Editing a nanobody against an Enterobacter tail fiber assembly protein

The target is a tail fiber assembly protein from Enterobacter, possibly just one domain of it. Its site is a largely helical surface where nonpolar side chains lie among polar and charged ones. Every structure and outcome here is computed, not measured.

Target sequence: MRKFFSNTTRSFYWEEDKEVFDALGTWPADAVTVSEADWQSYQGVAPQWKLPAVDDNGEMYWIDDPSVDISAAVLRCNTERRDELLRKITQRAFPLLAAAAMKAATDEQKAELKNLQAYAVKLLNMTDLAEPKPAWPQIID

Starting nanobody: QVQLQESGGGLVQAGGSLRLSCAASGNTLIMDVAGWYRQAPGKEREFVAAINFNGSTNYADSVKGRFTISRDNAKNTVYLQMNSLKPEDTAVYYCASMLVGYWGQGTQVTVSS

A model of the two together, with the target as the first chain:
Amino acid sequence: MRKFFSNTTRSFYWEEDKEVFDALGTWPADAVTVSEADWQSYQGVAPQWKLPAVDDNGEMYWIDDPSVDISAAVLRCNTERRDELLRKITQRAFPLLAAAAMKAATDEQKAELKNLQAYAVKLLNMTDLAEPKPAWPQIID
Amino acid sequence: QVQLQESGGGLVQAGGSLRLSCAASGNTLIMDVAGWYRQAPGKEREFVAAINFNGSTNYADSVKGRFTISRDNAKNTVYLQMNSLKPEDTAVYYCASMLVGYWGQGTQVTVSS
């Protein structure tokens, strides 16, 4: 049973359905036969910000989704991750900051607080959030 | 660069009230843990109150029940409502970003008998 893929619709089609689609005028003009192996590999969830595509020879590959500004998406995603990490650190640090401010922190709590504060400063000072693989600060020095 | 600006200090009679404000400019994430400290003449700077991004608070025992810290995230501002003021509350009050150690210039609060 032959399978087809259309770059216009980003969808798969089956030969057995062609007559119905032709009658409705909805069979894609650019439909290309694809292998069973490519069907199995490309029918599922795409990698992040990718779409399935087919070349003139029927070989499938992944392309960047043209509806996504990749640079903006990378910046947004990394900024959200930076903010999430900072909020987790802030939740851990808050009781330690209070204990230290009341002069009631143990030496272990002071050391933990110093480590959390150093990590938070590194996160706030990141300059590479627009890069695909930023240099993420490490929590434990 | 982050700047913290306190306002609302002044002279007030014992038993009175004041509301301090701290406005932050720059990266707003540094105010995720904000606080107030105070320093009276000849004394060490002491903790007064702190507030987390989620509204959790902590108070020094000497001010519990009299002072309330709050925040307005839309204005990137933290407040200290000070009620039932005592002469012992006389100090310069400092706003702080407690996680990363930024401080305002301070505002004078004077409570007279």
């Amino acid at each position: 049973m032959r399978k087809f893929f259309s770059n216009t619709t980003r969808s798969f089609y089956w030969e057995e359905d062609k007559e119905v689609f032709d009658a409705l005028g909805t069979w894609p003009a650019d439909a290309v036969t694809v292998s069973e192996a490519d069907w199995q590999s490309y029918q599922g969830v795409a990698p992040q910000w990718k779409l399935p595509a087919v070349d003139d020879n029927g070989e499938m590959y992944w392309i960047d989704d043209p509806s996504v500004d990749i640079s903006a998406a990378v910046l947004r995603c990394n900024t959200e991750r930076r903010d999430e990490l900072l909020r987790k650190i802030t939740q851990r640090a808050f009781p330690l900051l209070a204990a230290a401010a009341m002069k009631a922190a143990t030496d272990e709590q002071k050391a933990e607080l110093k480590n959390l504060q150093a990590y938070a400063v590194k996160l706030l000072n990141m300059t590479d959030l627009a890069e695909p693989k930023p240099a993420w600060p490490q929590i434990i020095d | 660069q982050v700047q913290l600006q306190e306002s609302g200090g002044g002279l007030v009679q014992a038993g009175g009230s004041l509301r301090l404000s701290c406005a932050a400019s720059g990266n707003t994430l540094i105010m995720d843990v904000a606080g107030w400290y105070r320093q009276a003449p000849g004394k060490e700077r002491e903790f007064v109150a702190a507030i987390n991004f989620n509204g959790s608070t902590n108070y020094a025992d000497s001010v519990k029940g009299r002072f309330t810290i709050s925040r307005d995230n839309a204005k990137n501002t933290v407040y200290l409502q000070m009620n039932s003021l005592k002469p012992e509350d006389t100090a310069v009050y400092y706003c702080a970003s407690m996680l990363v150690g930024y401080w305002g210039q301070g505002t004078q609060v004077t409570v007279s008998s």

Numbering runs sequentially along each chain, not by an antibody scheme. Each mutant is made from, and compared with, the baseline, the best design so far.

Modeling suggests that with Y59F the binder retains about the same affinity. Tyrosine and phenylalanine at this CDR2 position both only graze the target's Met102, so the hydroxyl seems to matter little. The baseline keeps Tyr59.

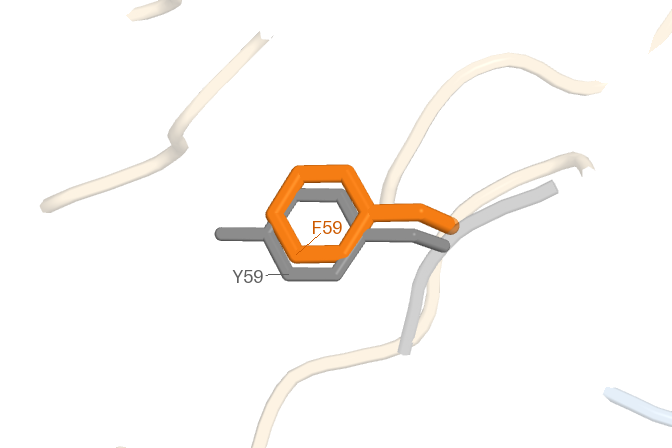
Y59F, with no target residue near enough to draw; close-ups show old side chains in gray, new ones in orange and target residues in blue. These views use one predicted model apiece and draw its polar contacts as dashes; the text follows the consensus of the predictions, so the two can differ.

A50V probably makes a worse binder. Ala50 in CDR2 lies against the target's Phe94, and with valine the binder cannot be placed reliably. There may be too little room for a branched side chain, and alanine stays.

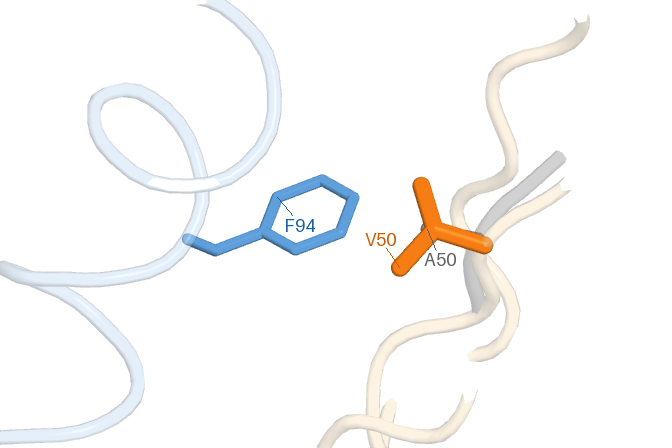
A50V beside the target's Phe94.

Binding after A50Y and L99Y together is predicted to be far weaker, and no dependable complex emerges. In the baseline, Ala50 meets the target's Phe94, while Leu99 in CDR3 touches Ala120 and makes a backbone hydrogen bond to Gln117. Either new ring could cause crowding, and neither is kept.

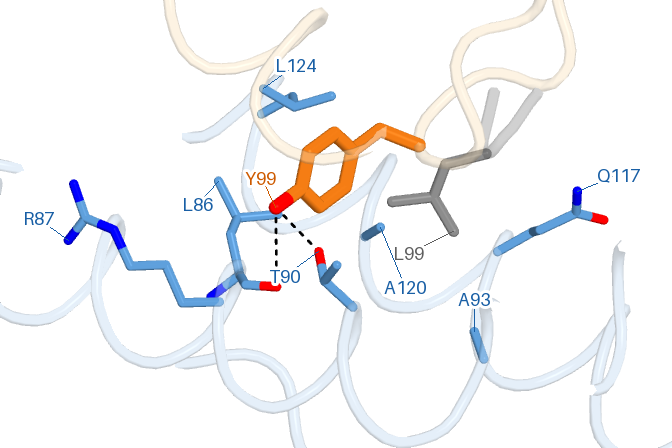
L99Y among target residues including Ala93, Gln117 and Ala120.

I read D32Y as a predicted gain for binding. Asp32 in CDR1 forms a salt bridge with the target's Arg87. Tyrosine gives up that charge pairing but still lies along Arg87 and also reaches Leu86 and Thr90. Broad ring contact apparently outweighs a salt bridge, which often earns little when exposed to water. D32Y joins the baseline.

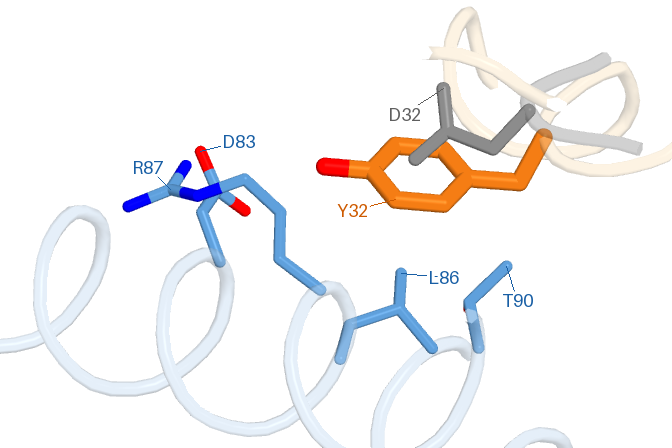
D32Y with the target's Asp83, Leu86, Arg87 and Thr90.

Following N58R, the modeled complex is more stable. Asn58 in CDR2 touches the target's Ala98, whereas arginine spans both Ala98 and Phe94. Since these partners are nonpolar, the benefit plausibly comes from arginine's hydrocarbon stem. N58R is carried forward.

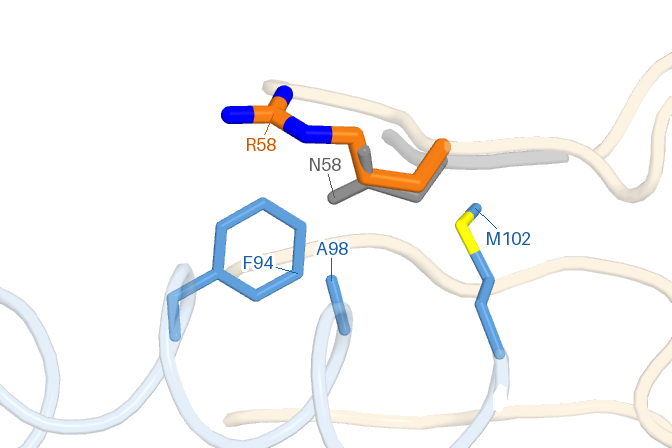
N58R with the target's Phe94, Ala98 and Met102.

Upon L99M, modeling suggests, the binder loses affinity. In the current baseline, Leu99 touches the target's Leu97 and Ala120 and hydrogen-bonds through its backbone to Gln117. Methionine keeps Leu97 and finds Ala93, but loses Ala120 and the hydrogen bond. Shape seems to count as well as hydrophobicity, and leucine stays.

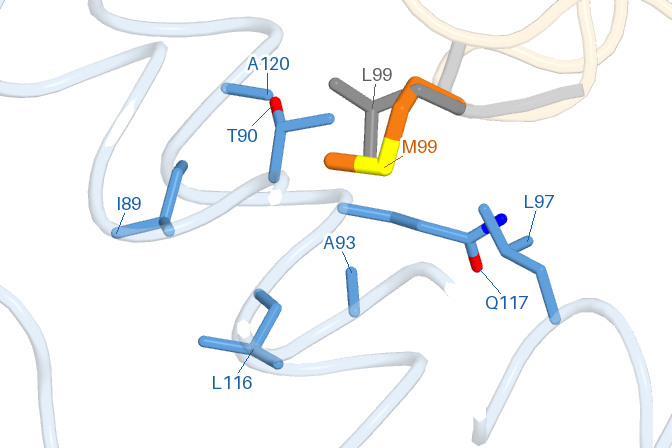
L99M among target residues including Ala93, Leu97, Gln117 and Ala120.

V33P probably yields a much worse binder, with no trustworthy placement on the target. Val33 in CDR1 rests against the target's Phe94 and Leu97. Proline restricts the backbone and removes an amide hydrogen, so it may distort this stretch. The edit is dropped.

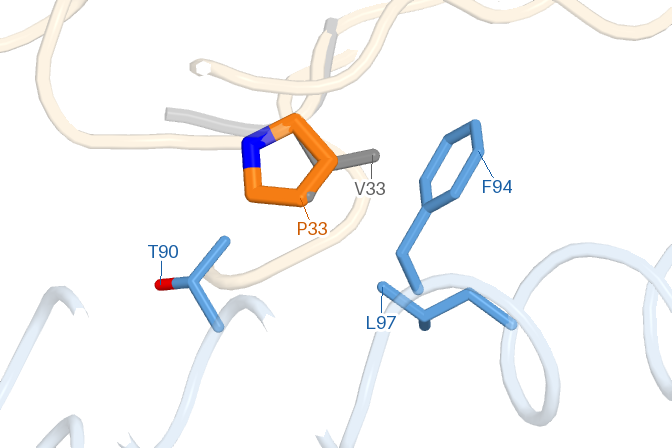
V33P laid onto the baseline's pose, with the target's Thr90, Phe94 and Leu97.

Binding after the pair N52M and V100F is computed to be stronger. In CDR2, Asn52 touches the target's Phe94, and methionine extends this to Thr90 and Gln91. In CDR3, Val100 meets the target's Val121 and Leu124, and phenylalanine adds Leu86 and Ala120. Both cover more of the helices, though their separate contributions are unknown. Both enter the baseline.

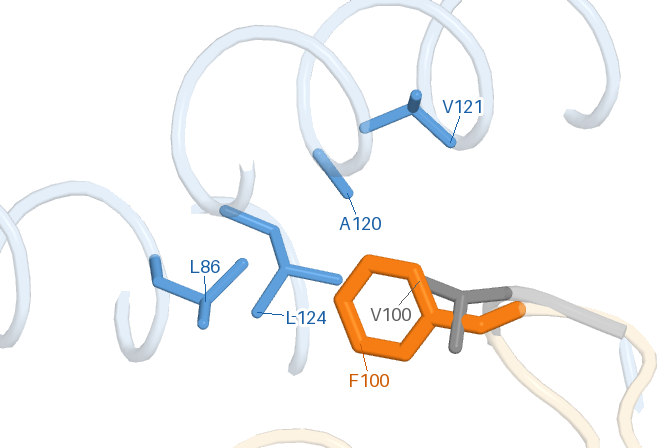
V100F with the target's Leu86, Ala120, Val121 and Leu124.

As I see it, L99S is a large predicted loss, leaving no credible bound arrangement. Small, polar serine presumably cannot replace leucine against the target's Leu97 and Ala120, even though its backbone could in principle still bond to Gln117. Leu99 remains.

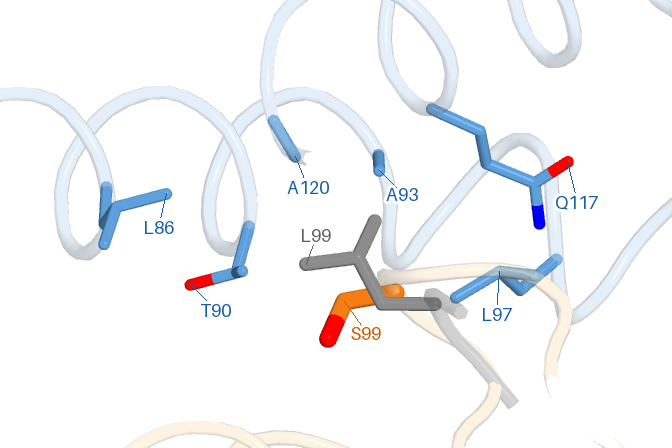
L99S among target residues including Leu97, Gln117 and Ala120.

Following A50P and R58W, the complex is predicted to be far less stable, and the binder sits differently. Pro50 still touches the target's Phe94, but position 58 leaves Phe94 and Ala98 for Arg87, Thr90 and Gln91. These new contacts belong to a displaced binder, and either edit could be responsible. The baseline is unchanged.

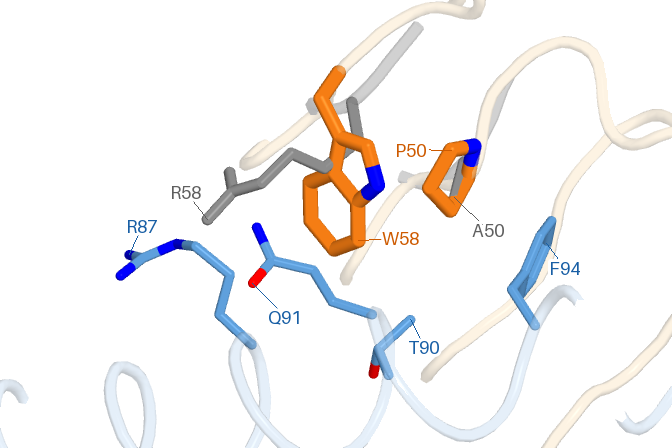
R58W and A50P, with the old binder laid onto the new pose, near the target's Arg87, Thr90, Gln91 and Phe94.

With T57W and M98T, modeling suggests a steep loss of affinity and gives no reliable complex. Thr57 in CDR2 only brushes the target's Phe94, while Met98 in CDR3 lies against Leu97 and makes a backbone hydrogen bond to Gln117. Shortening Met98 may undo that fit, but the bulky tryptophan could also be at fault. Both edits are discarded.

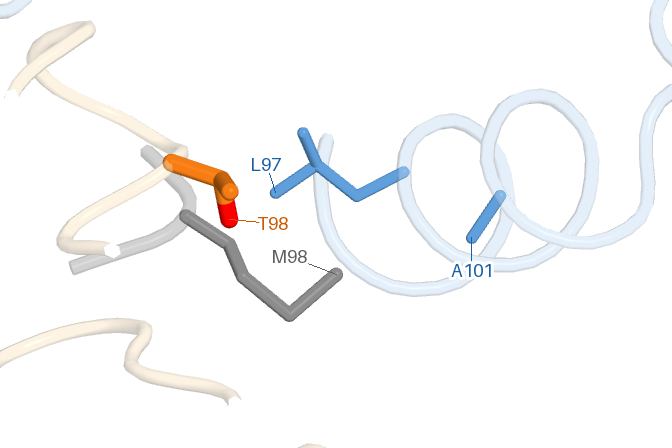
M98T with the target's Leu97 and Ala101.

M98Y on its own probably makes a much worse binder, again without a convincing placement. A rigid ring may be unable to follow methionine's flexible path beside the target's Leu97, putting the bond to Gln117 at risk. Met98 stays.

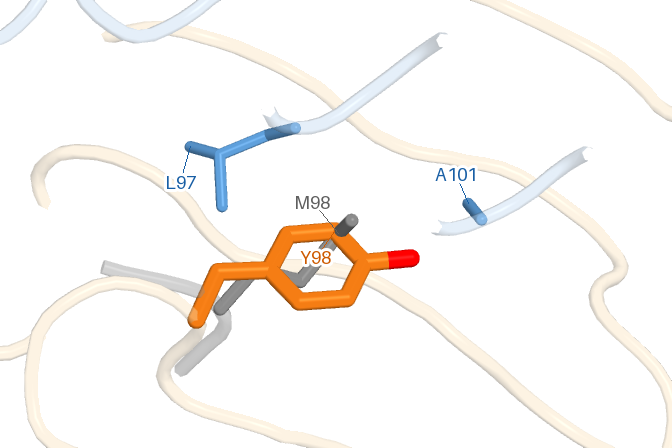
M98Y with the target's Leu97 and Ala101.

Binding after F53G is expected to be weaker. Phe53 in CDR2 covers the target's Arg87, Thr90 and Gln91, while glycine makes no lasting contact. The binder's Leu29 picks up the target's Asp83, apparently too little to compensate. Even polar residues offer carbon surfaces for a ring to rest on, and Phe53 is kept.

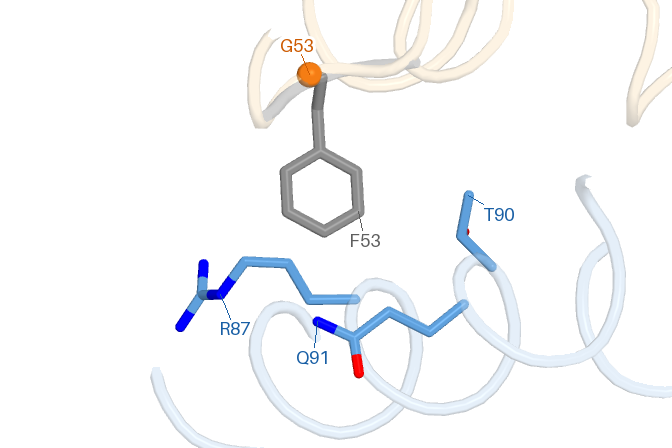
F53G with the target's Arg87, Thr90 and Gln91.

I take R58I to be essentially a non-event for predicted binding. Isoleucine touches the target's Phe94 and Ala98 as arginine does, which suggests that the charge is dispensable. Elsewhere, the binder's Ser56 loses the target's Phe94, and its Leu99 loses Leu97, at no evident net cost. The baseline keeps Arg58.

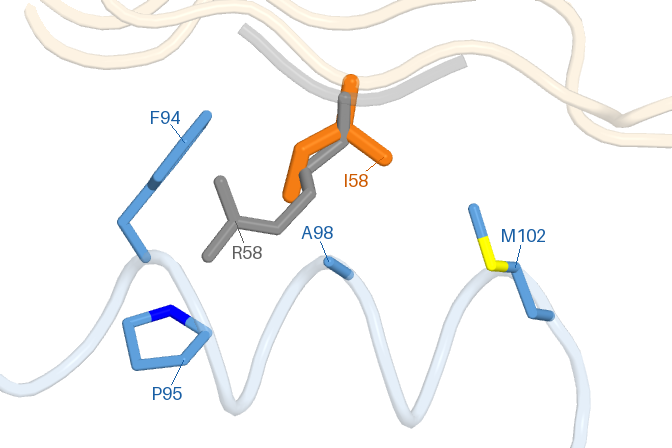
R58I with the target's Phe94, Pro95, Ala98 and Met102.

Following L99Y and F100M, the computed complex is far less stable and its arrangement uncertain. The pair replaces both Leu99, by the target's Leu97, Gln117 and Ala120, and Phe100, which spans Leu86, Ala120, Val121 and Leu124. Tyr99 is suspect given the other results at that position, but it is never tested alone. Neither edit is kept.

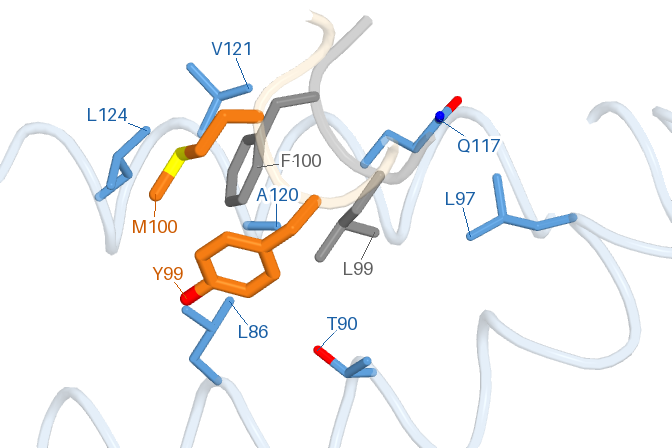
L99Y and F100M laid onto the baseline's pose, among target residues including Leu86, Leu97, Ala120 and Leu124.

Modeling suggests that L99V costs the binder affinity. Valine preserves the backbone hydrogen bond to the target's Gln117 but no longer reaches Leu97 or Ala120. The bond alone seems insufficient without leucine's longer side chain, so Leu99 stays.

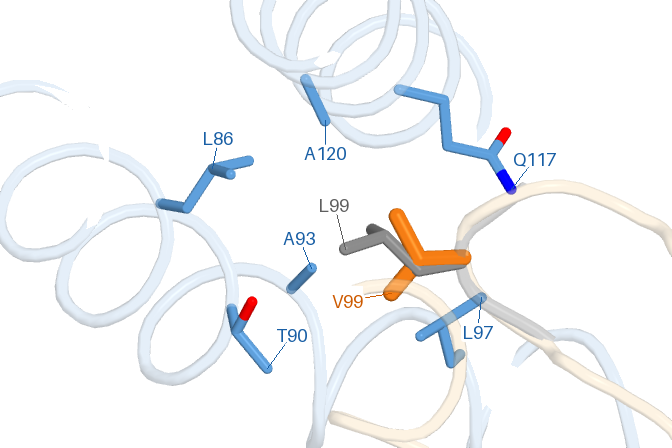
L99V among target residues including Leu97, Gln117 and Ala120.

I30M is probably a neutral change. Ile30 in CDR1 only skims the target's Leu124 in the baseline, and methionine settles against it more fully. The contacts do not explain why this brings no clear gain. Ile30 is retained.

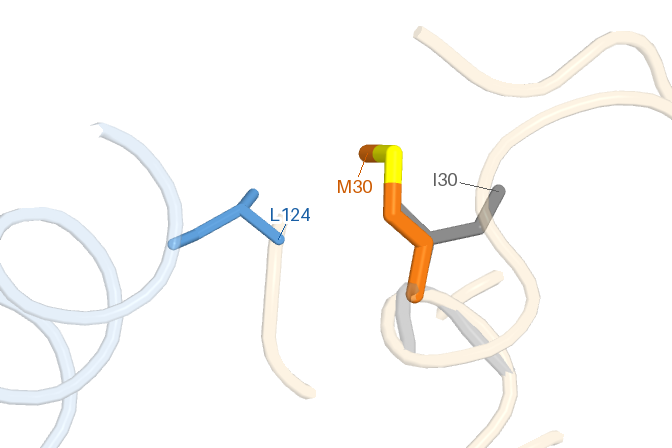
I30M beside the target's Leu124.

The best design overall carries D32Y, N58R, N52M and V100F. It is predicted to bind far better than the starting nanobody, and its interface is modeled with confidence.

Final nanobody: QVQLQESGGGLVQAGGSLRLSCAASGNTLIMYVAGWYRQAPGKEREFVAAIMFNGSTRYADSVKGRFTISRDNAKNTVYLQMNSLKPEDTAVYYCASMLFGYWGQGTQVTVSS

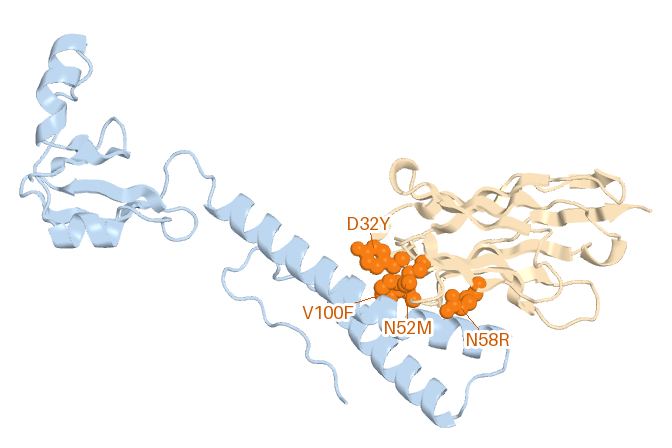
The final complex, with the target in pale blue, the binder in pale orange and side chains that differ from the start as orange spheres.

For this target, the predictions favor broad side-chain coverage of the helices around a closely fitted core. Aromatic rings suit binder positions 32 and 53, which together cover the target's Leu86, Arg87, Thr90 and Gln91, and Tyr32 also hydrogen-bonds to Arg87 in the final model. Position 58 needs enough nonpolar reach to span the target's Phe94 and Ala98, which arginine and isoleucine both supply. Met52, by the target's Phe94, and Phe100, by its Val121 and Leu124, are favored as a pair.

In the core, the predictions favor small Ala50 and compact Val33 against the target's Phe94, with flexible Met98 and Leu99 against its Leu97 and their backbones bonded to its Gln117. The binder's framework residues Phe47 and Glu44 also contact the target, the first at Ala101 and Met102 and the second through a salt bridge to Lys103, though neither is tested. The models argue against enlarging position 50, placing proline at 33 or tyrosine at 98, stripping the ring from 53, or trading Leu99 for a shorter, more polar or differently shaped side chain.